# Fitting a nanobody to a DUF3572 domain-containing protein

The starting design is a 121-residue nanobody that rests all three of its binding loops (CDRs) on a mostly helical surface of its target, a DUF3572 domain-containing protein from Hyphomicrobiales. All structures and binding outcomes here are computed predictions, not measurements.

Target sequence: MQSDRAESIGISALLFLAGDPQRLGRFLTLTGVGPQELRAEARSPHMLAAVLEHLLHDESLLLVFCASDGLPPEDIAPAQRLLAEMAGEIGDPEISA

Starting design: QVQLVESGGGLVQAGGSLRLSCAASGFTEDILFTYWYRQAPGKEREWVAAILVGSGGTRYADSVKGRFTISRDNAKNTVYLQMNSLKPEDTAVYYCNVLSAVSSDALGSYWGQGTQVTVSA

Predicted complex (target, then binder):
């Protein structure tokens, strides 16, 4: 999975959630992200990884997103993993605890 | 007073181009997202394009990818939809939708009145 594709998937997922105020609101509530923080960090690997993680925990919503965007559902977990790695949350070889 | 004013619709031949505008005024809170939707007669409203304000991320429906481009002029608080290679299937009323931060933990959703686009064969 290339980083450009993972970023593209993450941005599409965020815009998908934001198209439905109830879905976006639930994401913000569950993650603790505020609207101003979302605006400031919407393209950050950390934020995009959080969006994809949210979808991965709601299979019915995940399938709706993938169908609406023409994406294979099996691509979402690899994209989330790469974005989290880019954010330094997992698999970073230079992580000191 | 919050206002969204769509403009730029009209009648155009297939293969032609139009640029729609959505001018936002009276917003005191941050605008986060702007969407374009369309509704053809007898059909459900469908999403067309979206833009994330600030960093400029975009998303498009498959039916318009490569033909439509969404963009934003931050100084004018205006979002555009450039529609190229128009097809009769693109005939619809086009609506803009703005999602803004109303407070630190609340969002507001606002709609324009729509602008008619008609594409003749």
């Amino acid at each position: 999975m290339q980083s450009d594709r993972a970023e593209s998937i993450g941005i599409s997922a965020l815009l998908f959630l934001a198209g439905d105020p109830q879905r976006l609101g639930r994401f913000l509530t569950l993650t603790g992200v505020g609207p101003q923080e979302l605006r400031a960090e919407a393209r950050s690997p950390h934020m995009l990884a959080a969006v994809l993680e949210h979808l991965l925990h709601d299979e019915s919503l995940l399938l709706v997103f993938c169908a609406s965007d023409g994406l294979p559902p099996e691509d979402i977990a690899p994209a989330q993993r790469l974005l989290a790695e880019m954010a330094g949350e997992i698999g970073d070889p230079e992580i000191s605890a | 007073q919050v206002q969204l004013v769509e403009s730029g619709g009209g009648l155009v031949q297939a293969g032609g181009s139009l640029r729609l505008s959505c001018a936002a005024s009276g917003f005191t809170e941050d605008i986060l997202f702007t969407y374009w939707y369309r509704q053809a007669p007898g059909k459900e409203r469908e999403w067309v394009a979206a833009i994330l304000v600030g960093s400029g991320g975009t998303r498009y429906a498959d039916s318009v990818k490569g033909r439509f481009t969404i963009s934003r002029d931050n100084a004018k608080n205006t979002v555009y939809l450039q529609m190229n290679s128009l097809k009769p299937e693109d005939t619809a009323v086009y609506y803009c939708n703005v999602l803004s931060a109303v407070s630190s933990d609340a969002l507001g959703s606002y709609w324009g009145q729509g602008t008619q686009v008609t594409v003749s064969a």

Residues are numbered sequentially along each chain, not by an antibody scheme, and belong to the binder unless marked as the target's.

In CDR1, F33 lies against target L14, L15, A18 and L38, while Y35 hydrogen-bonds to the target backbone. In CDR2, S55 meets target R43, and R59 forms a salt bridge with target D69. In CDR3, L107 covers target L24 and P35. Each variant is built from and compared with the template, the best design so far.

## CDR1 and the neighbouring loops

L32 rests against target P35 and R39. What is the predicted effect of L32I on binding?

Result: Neutral, so the template stays. I32 keeps target R39 but loses P35, while R59 and K65 gain contacts with target D69. These small changes may offset one another.

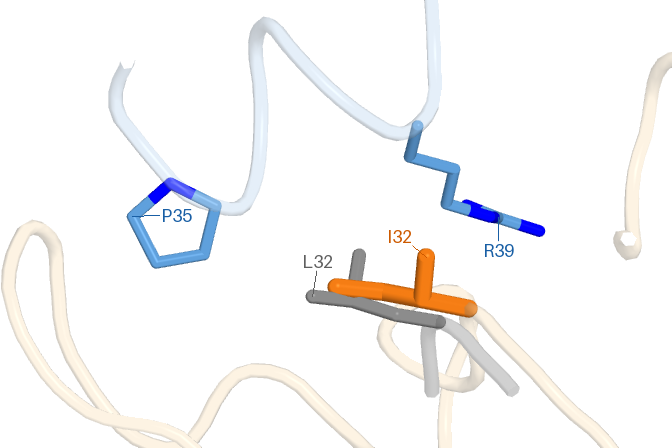
L32I beside target P35 and R39, with the old side chain gray, the new one orange and target residues blue. Throughout, dashed lines are the polar contacts of just the one model drawn; only those that persist from model to model count as bonds in the text.

F33 sits among target L14, L15, A18 and L38, and L99 grazes target A18 and L24. Does F33L with L99V help or hurt predicted binding?

Result: It hurts greatly, and no reliable bound structure emerges. Leucine may fill the hydrophobic patch less well than an aromatic ring, though either edit could be responsible.

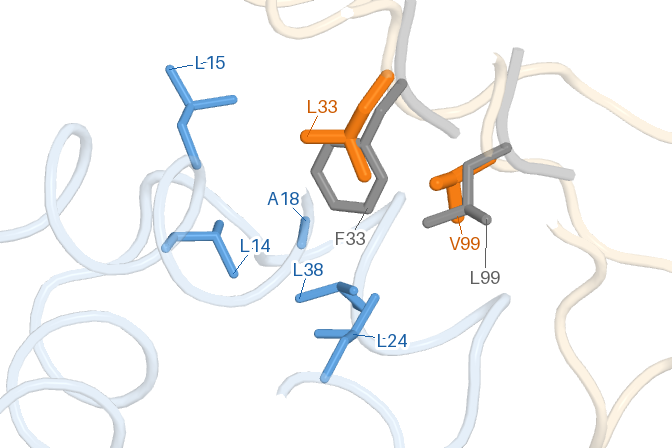
F33L and L99V with target L14, L15, A18, L24 and L38.

L52 contacts target A42, S104 skims target G34, P35 and Q36, and D105 just reaches that same proline. Do L52I, S104D and D105T leave predicted affinity intact?

Result: Predicted affinity actually increases, and all three edits enter the template. I52 lies against target I11 and L15, D104 and T105 stay peripheral, and Y35 loses its hydrogen bond to target A18. A better hydrophobic fit at 52 is plausible, but no edit is tested alone.

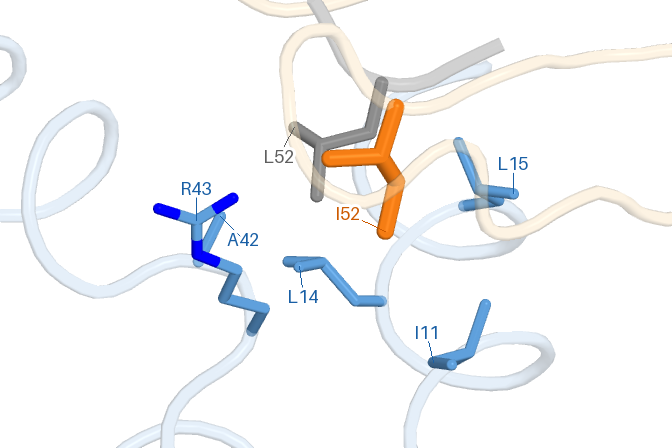
L52I with target I11, L14, L15, A42 and R43.

## Around target L15 and G19

L32 now touches target R39, and L107 meets target L24 and P35. Y35 lies over target L15, A18 and G19, hydrogen-bonding to the backbone of L15 and G19. Do L32N, Y35K and L107E make the modelled binder less effective?

Result: Yes, far less effective, with no dependable placement on the target. Putting polar or charged groups at three largely nonpolar contacts probably costs too much packing.

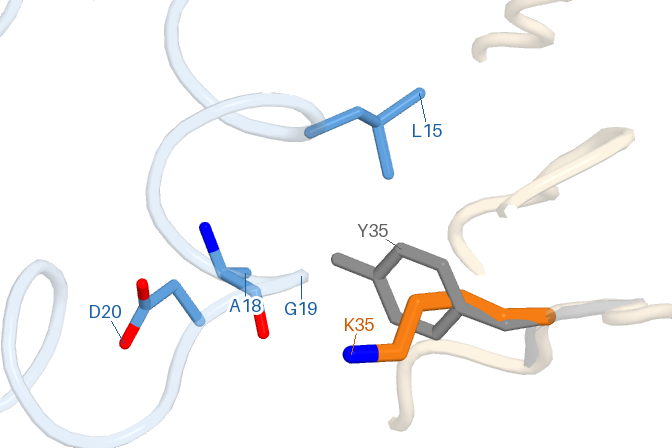
Y35K, laid onto the template's pose, with target L15, A18, G19 and D20.

I31 has no lasting target contact, Y35 holds the backbone of target L15 and G19, and A106 brushes target P35. What is the computed effect of I31F, Y35D and A106Q on binding?

Result: Strongly negative. The complex is too uncertain for its contacts to be read. Aspartate cannot ordinarily replace tyrosine's hydrogen-bond donor and lacks its ring, which may matter, though the other edits could share the blame.

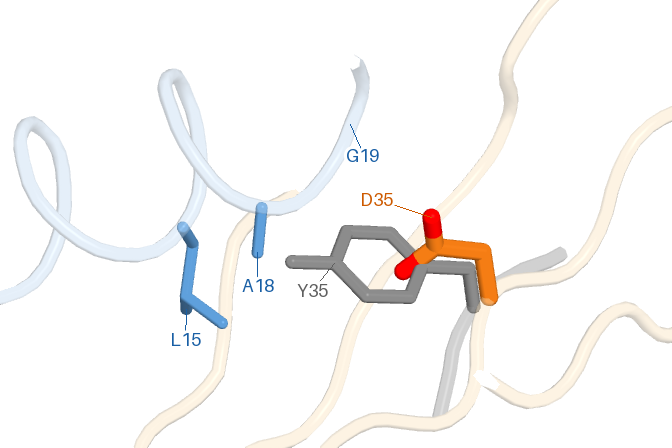
Y35D with target L15, A18 and G19.

G57 lightly touches target I11 and L15, as A101 does target P35 and Q36. R59 lies along target S12 and L15 and pairs with target D69. Do G57W, R59N and A101Y help or hurt predicted binding?

Result: They hurt badly, leaving no trustworthy bound arrangement. Loss of the salt bridge, crowding by the new rings, or both could explain this.

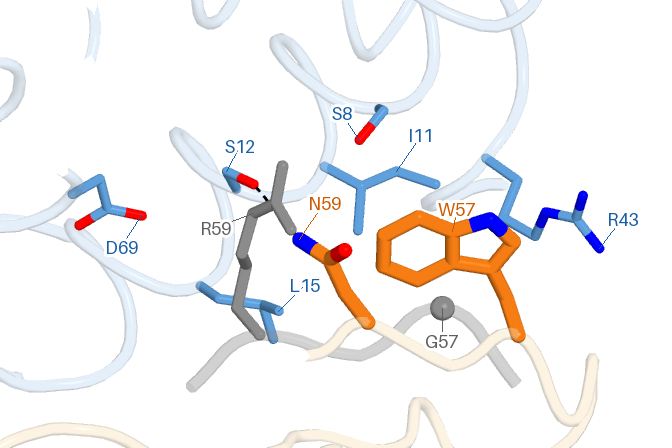
R59N and G57W with target S8, I11, S12, L15, R43 and D69.

## Along target Q36 to R43

D30 forms a salt bridge with target R39. Does D30G leave predicted affinity intact?

Result: Predicted affinity in fact rises, and D30G joins the template. G30 hardly reaches target R39, but the E29 backbone gains a hydrogen bond to target Q36, and L32 gains contact with target L38. Glycine's flexibility may let the loop settle in a way that outweighs the salt bridge.

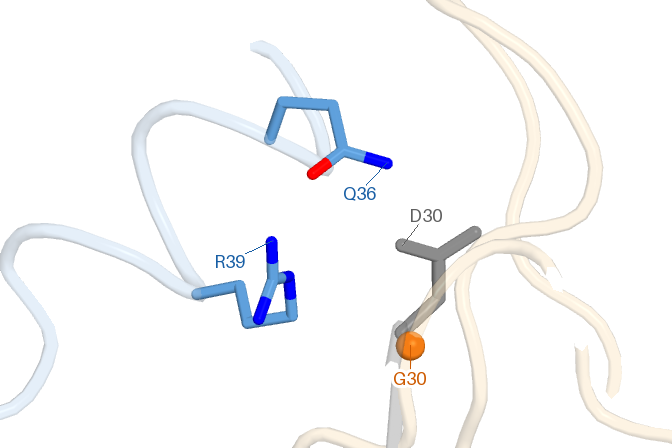
D30G with target Q36 and R39.

L32 now leans on target L38 and R39, while L99 only skirts target A18 and L24. Do L32I and L99I make the modelled binder less effective?

Result: No, more effective, and both edits are carried forward. The isoleucines keep the same partners, and E29 adds a side-chain hydrogen bond to target Q36. Since L32I alone is neutral in the starting design, the gain may come from L99I, the pairing or the changed template.

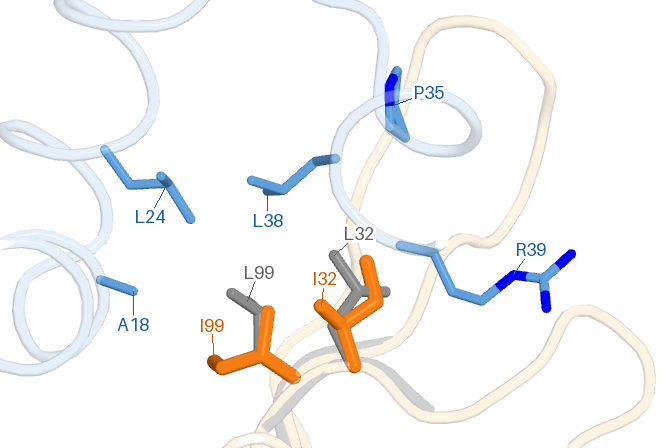
L32I and L99I with target A18, L24, P35, L38 and R39.

In this template, I52 contacts target L15 and A42. What effect is I52Y expected to have on binding?

Result: Negative. Y52 reaches target I11, L14, L15, L38, A42 and M47 and hydrogen-bonds to the backbone of target L38. These broader contacts do not explain the loss, though accommodating the large ring may strain the fit.

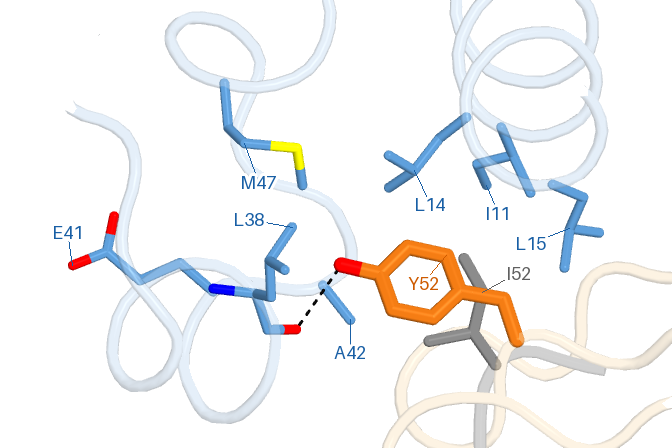
I52Y with target I11, L14, L15, L38, E41, A42 and M47.

S55 sits against target R43 and hydrogen-bonds to it through its own backbone. Does S55Q help or hurt predicted binding?

Result: It helps, and the template takes on S55Q. Q55 preserves those interactions and adds hydrogen bonds to the backbone of target R39 and A40. Its longer amide side chain probably reaches carbonyls at the end of the helix that serine cannot.

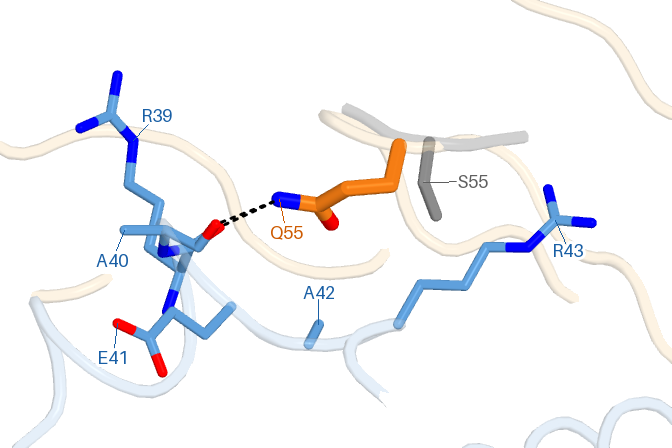
S55Q with target R39, A40, E41, A42 and R43.

## Across the CDR1 and CDR2 surface

R59 stretches over target S12, L15 and F16, with a hydrogen bond to target S68 and a salt bridge to target D69. Does R59V leave computed affinity intact?

Result: No, computed affinity drops. V59 retains only target S12 and L15. This site appears to reward arginine's combination of reach and positive charge.

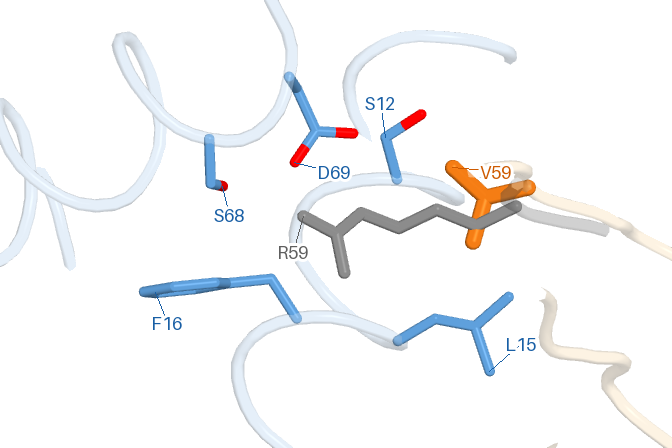
R59V with target S12, L15, F16, S68 and D69.

E29 hydrogen-bonds to target Q36 through backbone and side chain, Y35 bonds to the backbone of target L15 and G19, and S103 grazes target P35. Do E29D, Y35R and S103H make the modelled binder less effective?

Result: Yes, much less effective. D29 keeps only its backbone bond, and H103 has no stable contact. R35 bonds to the backbone of target A18 and G19 but loses tyrosine's packing. Hydrogen bonds alone may be insufficient here, although the accompanying edits cloud that reading.

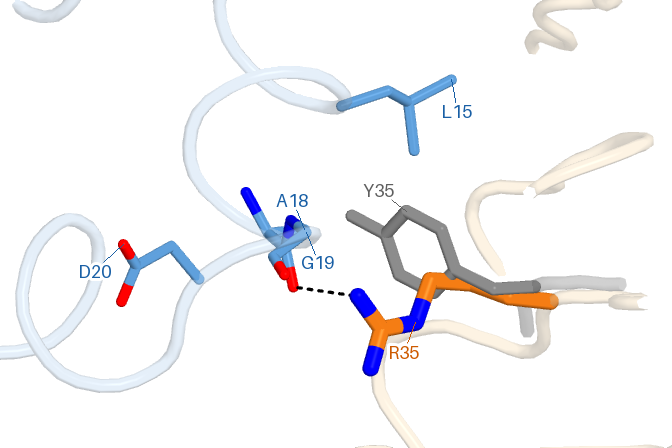
Y35R with target L15, A18, G19 and D20.

Q55 bonds to the backbone of target R39 and A40, and its own backbone bonds to target R43. What is the predicted effect of Q55W on binding?

Result: Strongly negative. W55 still touches target R43 and bonds to the backbone of target R39, but the other hydrogen bonds disappear. A rigid indole seems poorly suited to a site that a flexible amide can bridge.

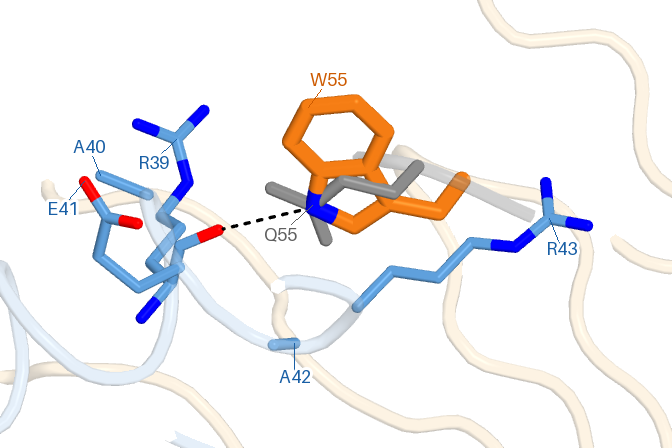
Q55W with target R39, A40, E41, A42 and R43.

G57 makes only glancing contact with target I11, L15 and R43. Does G57I help or hurt modelled binding?

Result: It hurts. I57 presses against target I11 and R43, and I31, I32 and R59 gain contacts. However, Q55 loses its backbone bond to target R43, and R59 leaves target S12 and F16. The added bulk probably displaces useful neighbours.

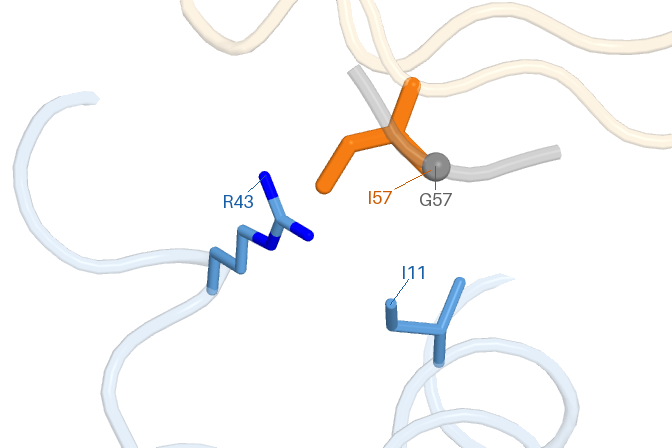
G57I with target I11 and R43.

Y35 both covers and hydrogen-bonds to the target around L15 and G19, while T58 scarcely meets target I11 and L15. Do Y35W and T58E leave predicted affinity intact?

Result: No, predicted affinity falls. W35 still covers target L15, A18 and G19 but makes no hydrogen bonds to them, and E58 remains marginal. The missing hydroxyl is a likely cause, though the new charge at 58 may contribute.

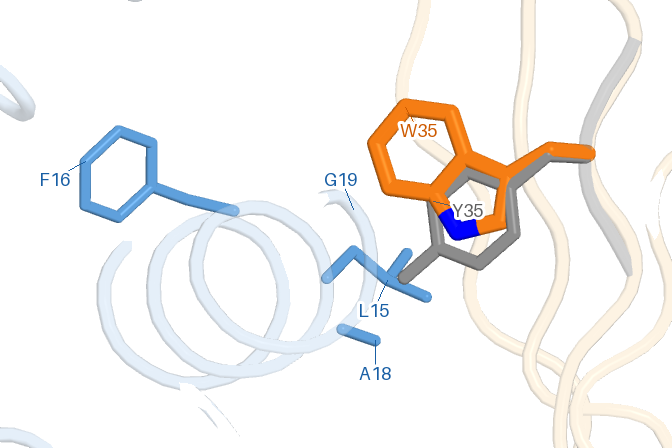
Y35W with target L15, F16, A18 and G19.

## The edges of the interface

G54 has no persistent contact with the target. Does G54S make the modelled binder less effective?

Result: No, about equally effective, and the template is unchanged. S54 touches target R39 and bonds to its backbone, while Q55 loses its own bond there and gains contact with target A40. This looks like an even exchange.

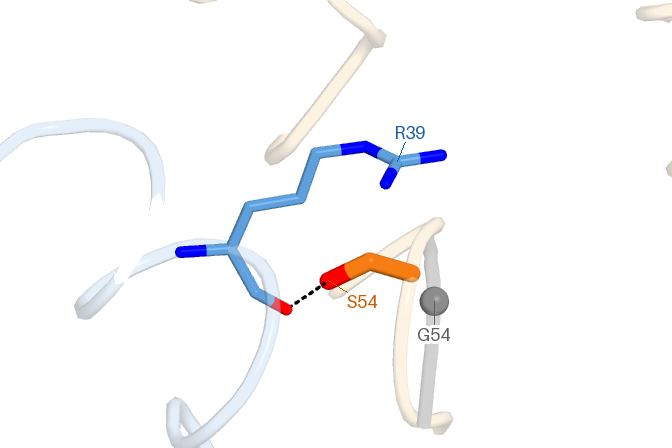
G54S with target R39.

L107 rests on target L24, L28 and P35. What is the computed effect of L107F on binding?

Result: Neutral, so L107 stays. F107 keeps those partners and adds target P21 and G25, while I32 picks up target P35. Leucine may already supply most of the useful hydrophobic coverage.

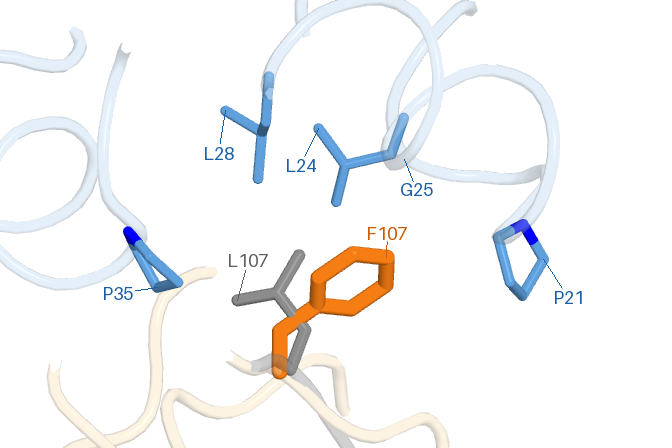
L107F with target P21, L24, G25, L28 and P35.

## The whole interface

The best design carries D30G, L32I, L52I, S55Q, L99I, S104D and D105T. It is predicted to bind far better than the starting design, with a confidently modelled interface.

Final design: QVQLVESGGGLVQAGGSLRLSCAASGFTEGIIFTYWYRQAPGKEREWVAAIIVGQGGTRYADSVKGRFTISRDNAKNTVYLQMNSLKPEDTAVYYCNVISAVSDTALGSYWGQGTQVTVSA

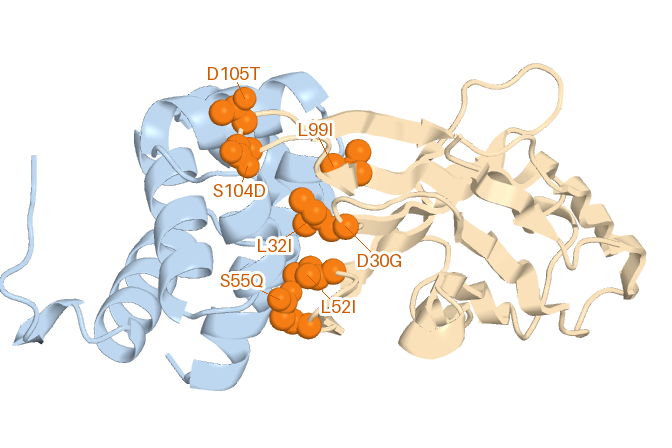
The final complex, with the target pale blue, the binder pale orange and side chains that differ from the start as orange spheres.

The predictions favor a hydrophobic centre over target L14, L15, A18 and L38, with F33 and a medium-sized side chain such as I52. Beside it they favor Y35, whose ring packs while its hydroxyl bonds to the target backbone. Every variant replacing F33 or Y35 fares worse, although each also carries other edits. I32 and L107 extend the nonpolar contact, and phenylalanine serves about equally well at 107.

Around that centre, the predictions favor polar side chains with reach: Q55 for the backbone of target R39 and A40, R59 for target S68 and D69, and possibly E29 for target Q36. They also prefer glycine to aspartate at 30 and to isoleucine at 57.

They argue against large rings at 52 and 55, a short nonpolar residue at 59 and, less certainly, charge at 35. Extra contacts alone are a poor guide to predicted affinity on this target, and they look most promising when the existing hydrogen bonds and packing stay in place.